# Designing a minibinder against a SiaB family protein kinase

The target is a SiaB family protein kinase from Pseudomonadota.

Target sequence: MNSPDFERFQASAQDCGVLFYYAGEFTPAVIAAAADSLKARLATEDATGPAKRKLFSTFVEMAQNILHYAAATPANDGTLPTPRGAIGVGREDMADTPEAVHGHYWIVCSNPVDVDFVPRLTEKLNAVRAMSLNEIKQSYREQLRNPTHSADDPISKGAGLGLLTIARDSCAPLEYSFASTPTPAATDPAHPGLRTALFHVKARI

Starting binder sequence: GPKAKIEIEADPETGSITIRADLLPSEGEILDLLRRLAREHGPATAFRNVRDFLRENFPDLDARDRTLDKVFDEFWNYKN

Structure prediction before any mutation:
Amino acid sequence: MNSPDFERFQASAQDCGVLFYYAGEFTPAVIAAAADSLKARLATEDATGPAKRKLFSTFVEMAQNILHYAAATPANDGTLPTPRGAIGVGREDMADTPEAVHGHYWIVCSNPVDVDFVPRLTEKLNAVRAMSLNEIKQSYREQLRNPTHSADDPISKGAGLGLLTIARDSCAPLEYSFASTPTPAATDPAHPGLRTALFHVKARI
Amino acid sequence: GPKAKIEIEADPETGSITIRADLLPSEGEILDLLRRLAREHGPATAFRNVRDFLRENFPDLDARDRTLDKVFDEFWNYKN
């Protein structure tokens, strides 16, 4: 990273309205530190109390999805490495916002997922995007009544109670995407890496 | 109403905190829980764990939101 490259990064972050960004390992301690930093950053924002609450609630939910959900190749002893991902918070560009959309903030999380789970995760996200507020509330109550069903699906942890909460608090339908990740260059063909896609979720608050 | 018995278990190996209650705690009991966790683990960790507890144990999102608003206000105004 030379100085002109960093200046281009700063300009892009400013153009996107970035208030907070973290990429790396996710642990409970990292999430706590990030939440404290975001609180300090938002203290100077002219956002309402409910908007700040929804933003923090969404931040925590997305950070926990990375903590529990990010795919990784197990080590040779069967242990999983510390999950990795990214989360960003910023201001929306209100000049390009449709008149019916009122949210002033974006929050985006990113983590690897096993490519084999992309179709099922897509189905769950599309179902949630199609729900009315009343349907979200009903689905929330049903998942609480049947926790074993939700707990048996590790891919749907982000599509469970947390995803319904994010969707309820968002002022627009959740946006999501999957990007191809390059297969790591393996120096040992006997230990191929897990095939992953980079999963993104955006909420508008 | 009856007082909830709230058990807190912290796993030092993972940093995970587990909260169990024998019945749904009152709003006051939830705020007391938040204050205790904030003293022991810091305000951000306390907010996260209380929020997760409410998410998993409150079937009515509107009632949860009223309690969560008060939990958030306590977290936001917490002085270290």

All structures and binding effects described here are predicted by computation, not measured in a laboratory.

## 1. D65E

D65E is worth a look, because it leaves predicted binding about where it was. In the binder's third helix, Asp65 forms a salt bridge with target Arg168 but lies near the like charge of target Asp169. The longer glutamate keeps both neighbours and adds a bridge to target Arg53, with no evident benefit. The starting design remains the parent, the best design so far, on which the next mutant is built.

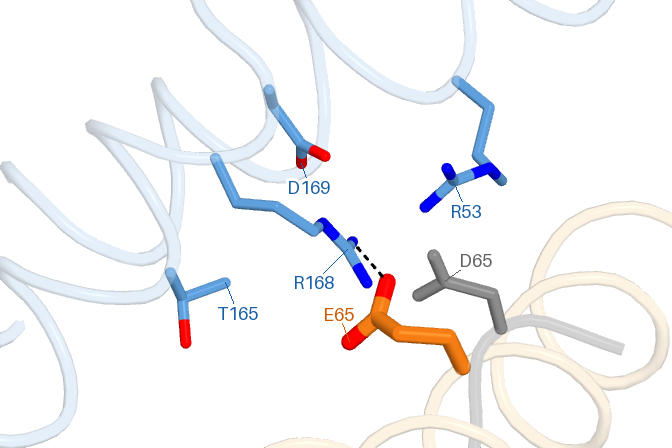
D65E with target Arg53, Thr165, Arg168 and Asp169, showing the old side chain in gray, the new one in orange and target residues in blue. These views use one predicted model apiece and draw its polar contacts as dashes; the description keeps to bonds found in a majority of the models.

## 2. L54E+Y78N

The L54E+Y78N mutant's engagement with the target is expected to hold steady. In the parent, Leu54 of helix 2 has no lasting target contact, and Tyr78, in a loop, only grazes target Lys39. Their small part in the interface may explain the tolerance, although the mutant cannot be placed reliably on the target. Neither mutation is kept.

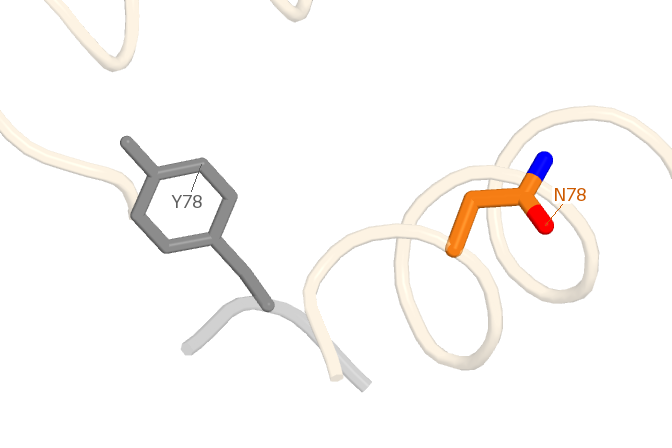
Y78N, with the mutant laid onto the parent's pose and no target residue near enough to draw.

## 3. L61V

Against the target, the L61V form is predicted to perform worse than the parent. Binder Leu61, in helix 3, rests against target Lys137, Tyr140 and Arg168, whose aromatic ring and long carbon stems offer a nonpolar surface. Valine may be too short to reach it, though the mutant's binding geometry is uncertain. Leucine stays.

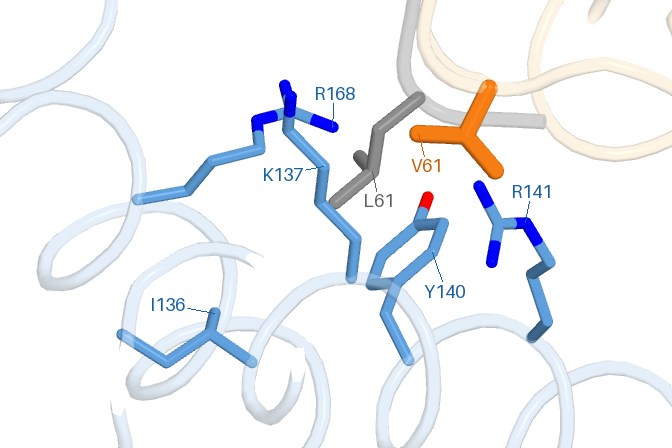
L61V with target Ile136, Lys137, Tyr140, Arg141 and Arg168.

## 4. E56D

The E56D mutant's predicted affinity rises far above the parent's. Binder Glu56, in helix 2, only brushes target Leu144 and Leu161, and aspartate adds just a faint contact with target Tyr140. Next door, however, binder Arg55 now lies against target Gly158.

Shortening the side chain while keeping its charge may therefore act indirectly, by letting the arginine settle into the target. E56D is carried forward in the new parent.

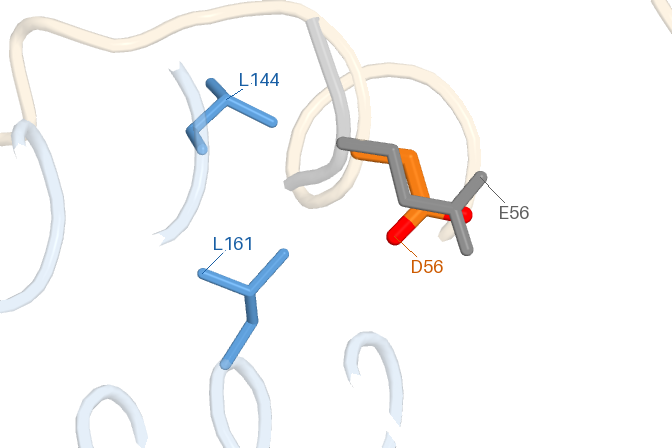
E56D with target Leu144 and Leu161.

## 5. D52L+F58Y

Computed against the parent, D52L+F58Y is strongly negative for binding. The parent's Asp52, in helix 2, hydrogen-bonds to target Gln64 near the like charge of target Glu61. Its loop residue Phe58 skims target Tyr140 and Leu144. The mutations remove a carboxylate and add a hydroxyl, but with no dependable model of the complex and two changes at once, the loss cannot be assigned to either. The pair is dropped.

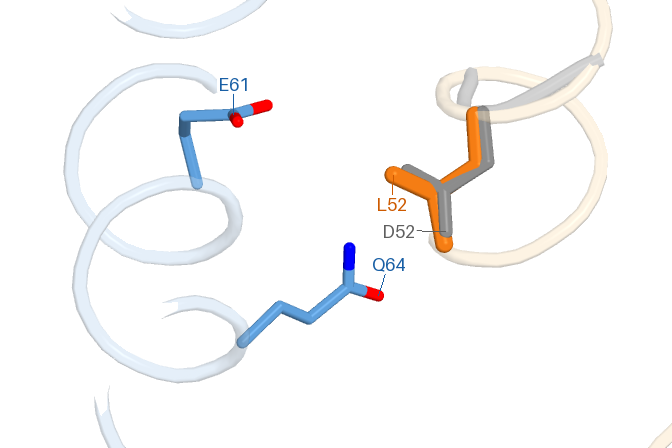
D52L with target Glu61 and Gln64, with the mutant laid onto the parent's pose.

## 6. D56L

D56L deserves attention, because it impairs modelled binding. Like aspartate, leucine makes only glancing contact with target Tyr140, Leu144 and Leu161. The difference again appears at binder Arg55, which gains packing against target Glu61 but loses it against target Gly158 and Leu161. Supporting the arginine seems to matter more here than matching the nearby nonpolar residues. The parent keeps Asp56.

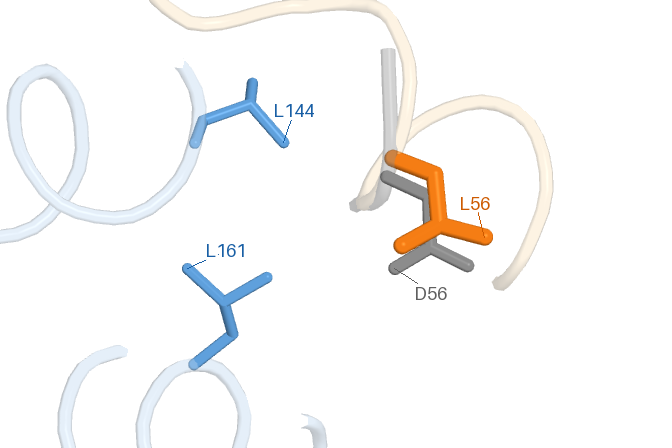
D56L with target Leu144 and Leu161.

## 7. L34F+D52L

The L34F+D52L mutant's engagement with the target is predicted to intensify greatly. Binder position 34, in helix 1, makes no consistent target contact with either side chain. At binder position 52, leucine gives up the hydrogen bond to target Gln64, removes the repulsion with target Glu61, and packs against target Val60 and Gln64.

The neighbours adjust too. Binder Arg48 shifts its packing from target Gln64 to Ile31. Binder Arg55 takes over from binder Arg51 in packing against target Glu61, and gains a hydrogen bond to the backbone of target Gly158.

Replacing a repelled charge with a nonpolar contact is a plausible cause, but neither mutation is tested alone. The result also suggests that the loss in mutant 5 involves F58Y. Both L34F and D52L pass into the new parent.

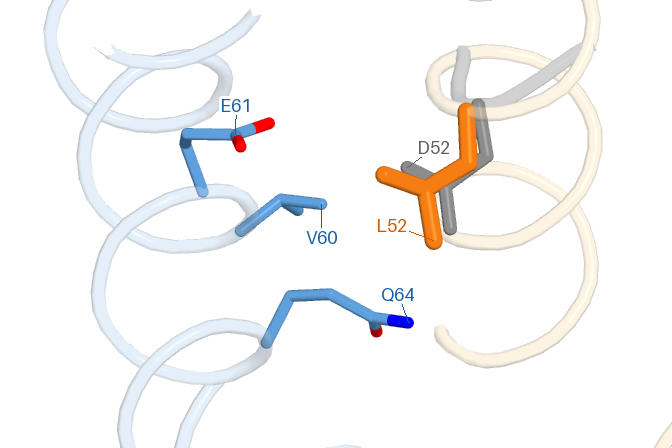
D52L with target Val60, Glu61 and Gln64.

## 8. F75Y

In the predictions, the F75Y form performs on a par with the parent. Either ring at this helix 3 position lies against target Lys39 and Phe56, and the binder backbone keeps its hydrogen bond to that lysine. The added hydroxyl finds no new partner, and the parent retains Phe75.

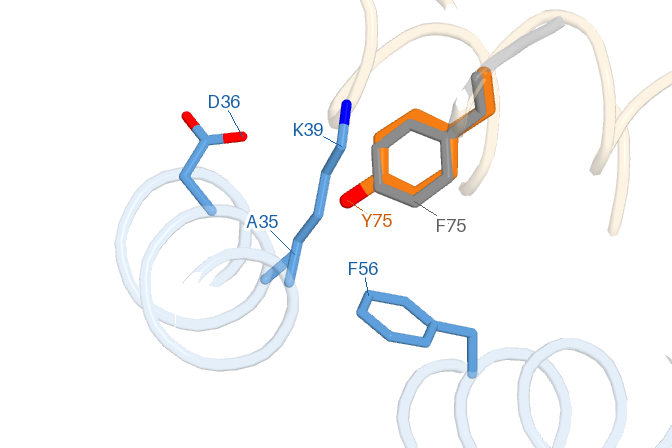
F75Y with target Ala35, Asp36, Lys39 and Phe56.

## 9. P59F

The P59F mutant's computed affinity stays level with the parent's. Binder Pro59, in the loop between helices 2 and 3, contacts target Arg141 and Leu144. Phenylalanine keeps both and extends to target Arg145, but touching another flexible side chain apparently adds little. The mutation is not kept.

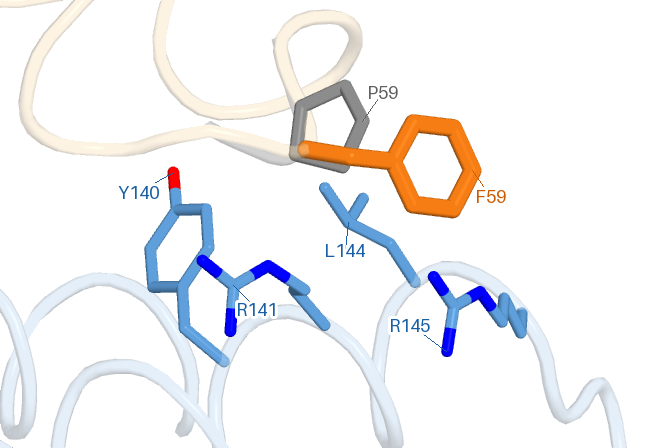
P59F with target Tyr140, Arg141, Leu144 and Arg145.

## 10. D69Y

Compared with the parent, D69Y gives a sharply negative result for predicted binding. Binder Asp69, in helix 3, forms a salt bridge with target Arg53. Tyrosine trades this for packing against target Lys39, Arg53 and Phe56. Farther along, binder Leu61 loses its packing with target Arg168, and binder Arg64 loses its hydrogen bond to target Tyr140. The ring's contacts probably cannot repay the missing charge pair and the disturbance along the helix. Aspartate stays.

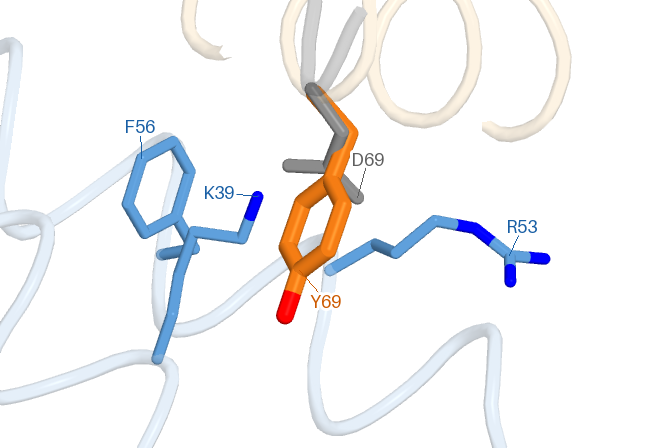
D69Y with target Lys39, Arg53 and Phe56, with the parent laid onto the mutant's pose.

## 11. D56I

D56I merits a look, because it severely impairs predicted binding. The parent's Asp56 lightly touches target Leu144, Gly158 and Leu161, while isoleucine brushes only the first. Binder Arg51 regains packing against target Glu61, but binder Arg55 loses it against target Gly158.

Of the four residues tried at binder position 56, only aspartate supports that glycine packing, which suggests a need for a side chain both short and polar. The parent is unchanged.

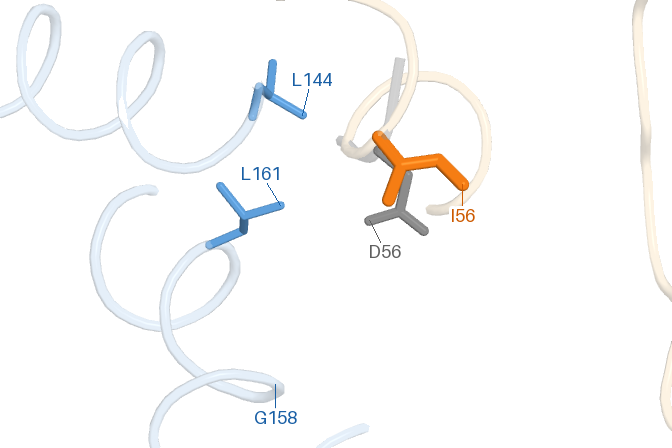
D56I with target Leu144, Gly158 and Leu161.

## 12. R55T

The R55T mutant's engagement with the target is expected to fade sharply. From helix 2, binder Arg55 packs against target Glu61, Gly158 and Leu161, forming a salt bridge to the glutamate and a hydrogen bond to the glycine's backbone.

Threonine hydrogen-bonds to target Glu61 and preserves both the contact with target Leu161 and a backbone hydrogen bond to target Tyr140. However, the salt bridge and glycine contacts vanish, probably the main cost of losing arginine's charge and reach. Target Tyr140 also exchanges its hydrogen bond with binder Arg64 for one with the backbone of binder Phe58. Arginine stays.

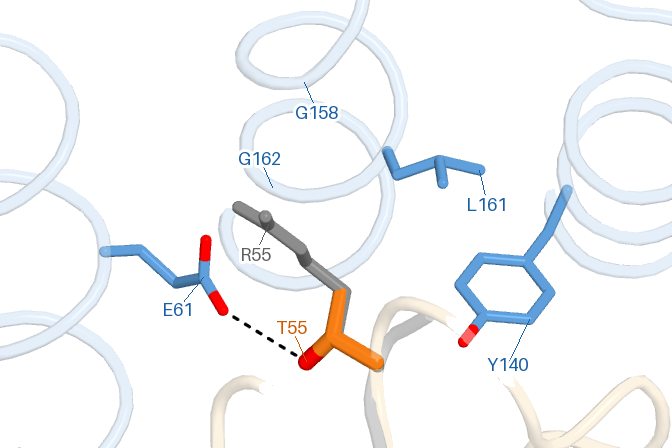
R55T with target Glu61, Tyr140, Gly158, Leu161 and Gly162.

## 13. R51H

Against the target, the R51H form is predicted to perform better than the parent. Binder Arg51, in helix 2, hydrogen-bonds to target Ser57, rests on target Val60 and forms a salt bridge with target Glu61. Histidine packs against all three and hydrogen-bonds to the glutamate. The compact ring may fit this patch more closely, and the salt bridge may be dispensable because binder Arg55 already pairs with the same charge. This mutant becomes the parent.

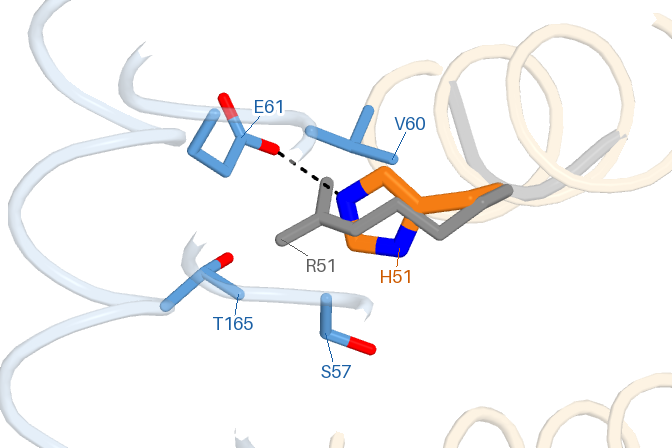
R51H with target Ser57, Val60, Glu61 and Thr165.

## 14. L61W

The L61W mutant's modelled affinity remains about equal to the parent's. Tryptophan keeps leucine's contacts with target Lys137, Tyr140 and Arg168 and adds target Ile136 and Thr165, while binder His51 gains a hydrogen bond to target Ser57. Two losses may offset this: binder Pro59 no longer packs against target Arg141, and binder Asp62 loses its salt bridge to target Arg168. Leucine is retained.

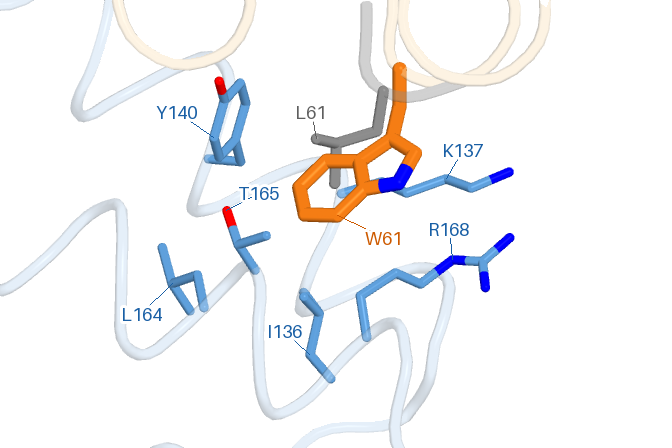
L61W with target Ile136, Lys137, Tyr140, Leu164, Thr165 and Arg168.

## 15. K79E

Computed against the parent, K79E is flat for binding. Neither side chain holds a target contact from this loop near the binder's C terminus, which probably explains why reversing the charge matters so little. The parent stays as it is.

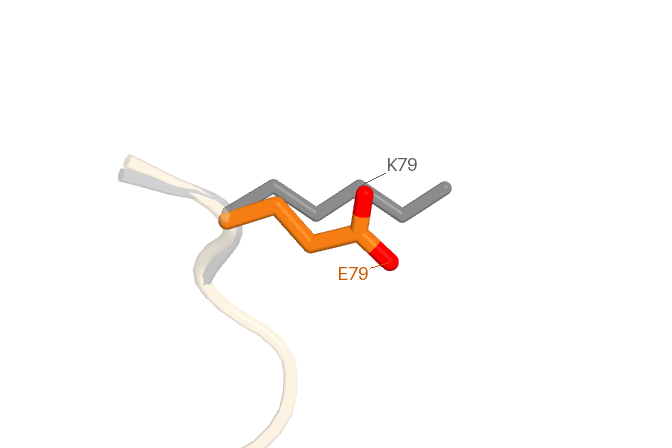
K79E, with no target residue near enough to draw.

## 16. L61F

L61F is worth examining, because it hardly moves predicted binding. Like tryptophan, phenylalanine adds target Ile136 and Thr165 to leucine's contacts, and binder His51 gains a hydrogen bond to target Ser57. No contacts are lost this time, so they do not explain the flat result. Taken with valine and tryptophan, it suggests that leucine's reach is needed and further bulk brings little. The mutation is not kept.

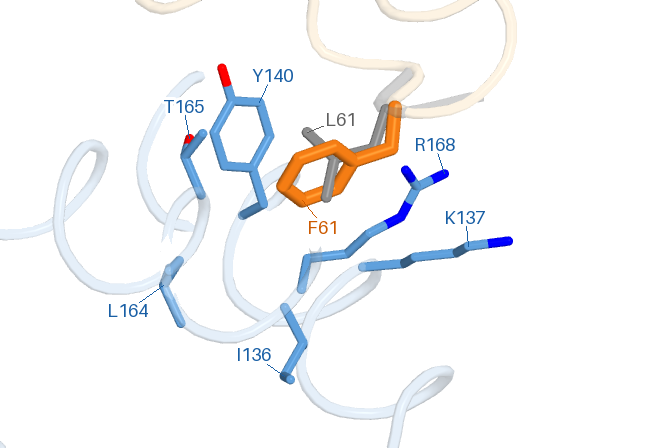
L61F with target Ile136, Lys137, Tyr140, Leu164, Thr165 and Arg168.

## What this target wants from a binder

The best design in the series carries L34F+R51H+D52L+E56D. It is predicted to bind far better than the start, and its interface is modelled with confidence.

Final binder sequence: GPKAKIEIEADPETGSITIRADLLPSEGEILDLFRRLAREHGPATAFRNVHLFLRDNFPDLDARDRTLDKVFDEFWNYKN

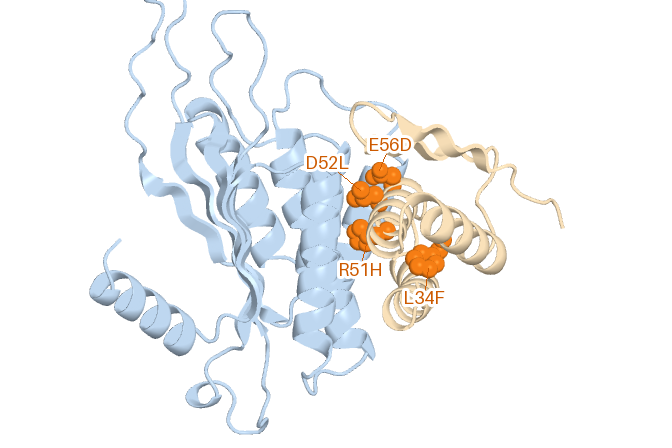
The whole final complex, with the target in pale blue, the binder in pale orange and side chains that differ from the start as orange spheres.

On binder helix 2, the predictions favor a long, positive Arg55 that reaches target Glu61 and Gly158, with a short, acidic Asp56 beside it. They also favor a compact His51 on the binder, and a nonpolar Leu52 facing target Val60 and Gln64, although the leucine's benefit is seen only together with binder Phe34. Binder Ala44, Phe47 and Arg48 extend this face but are not varied.

On binder helix 3, the predictions favor a nonpolar side chain with at least leucine's reach at position 61, and an acidic Asp69 opposite target Arg53. Binder Asp62 and Asp65 add salt bridges across target Lys137, Arg168 and Arg53, and binder Arg64 hydrogen-bonds to target Tyr140 and Thr165. The binder's aromatic Phe72, Phe75 and Trp76 cover the patch around target Lys39 and Phe56.

The binder changes that the predictions disfavor are threonine at 55, leucine or isoleucine at 56, valine at 61, tyrosine at 69 and possibly tyrosine at 58. Larger side chains at 59, 61 and 75 are tolerated but bring no predicted gain.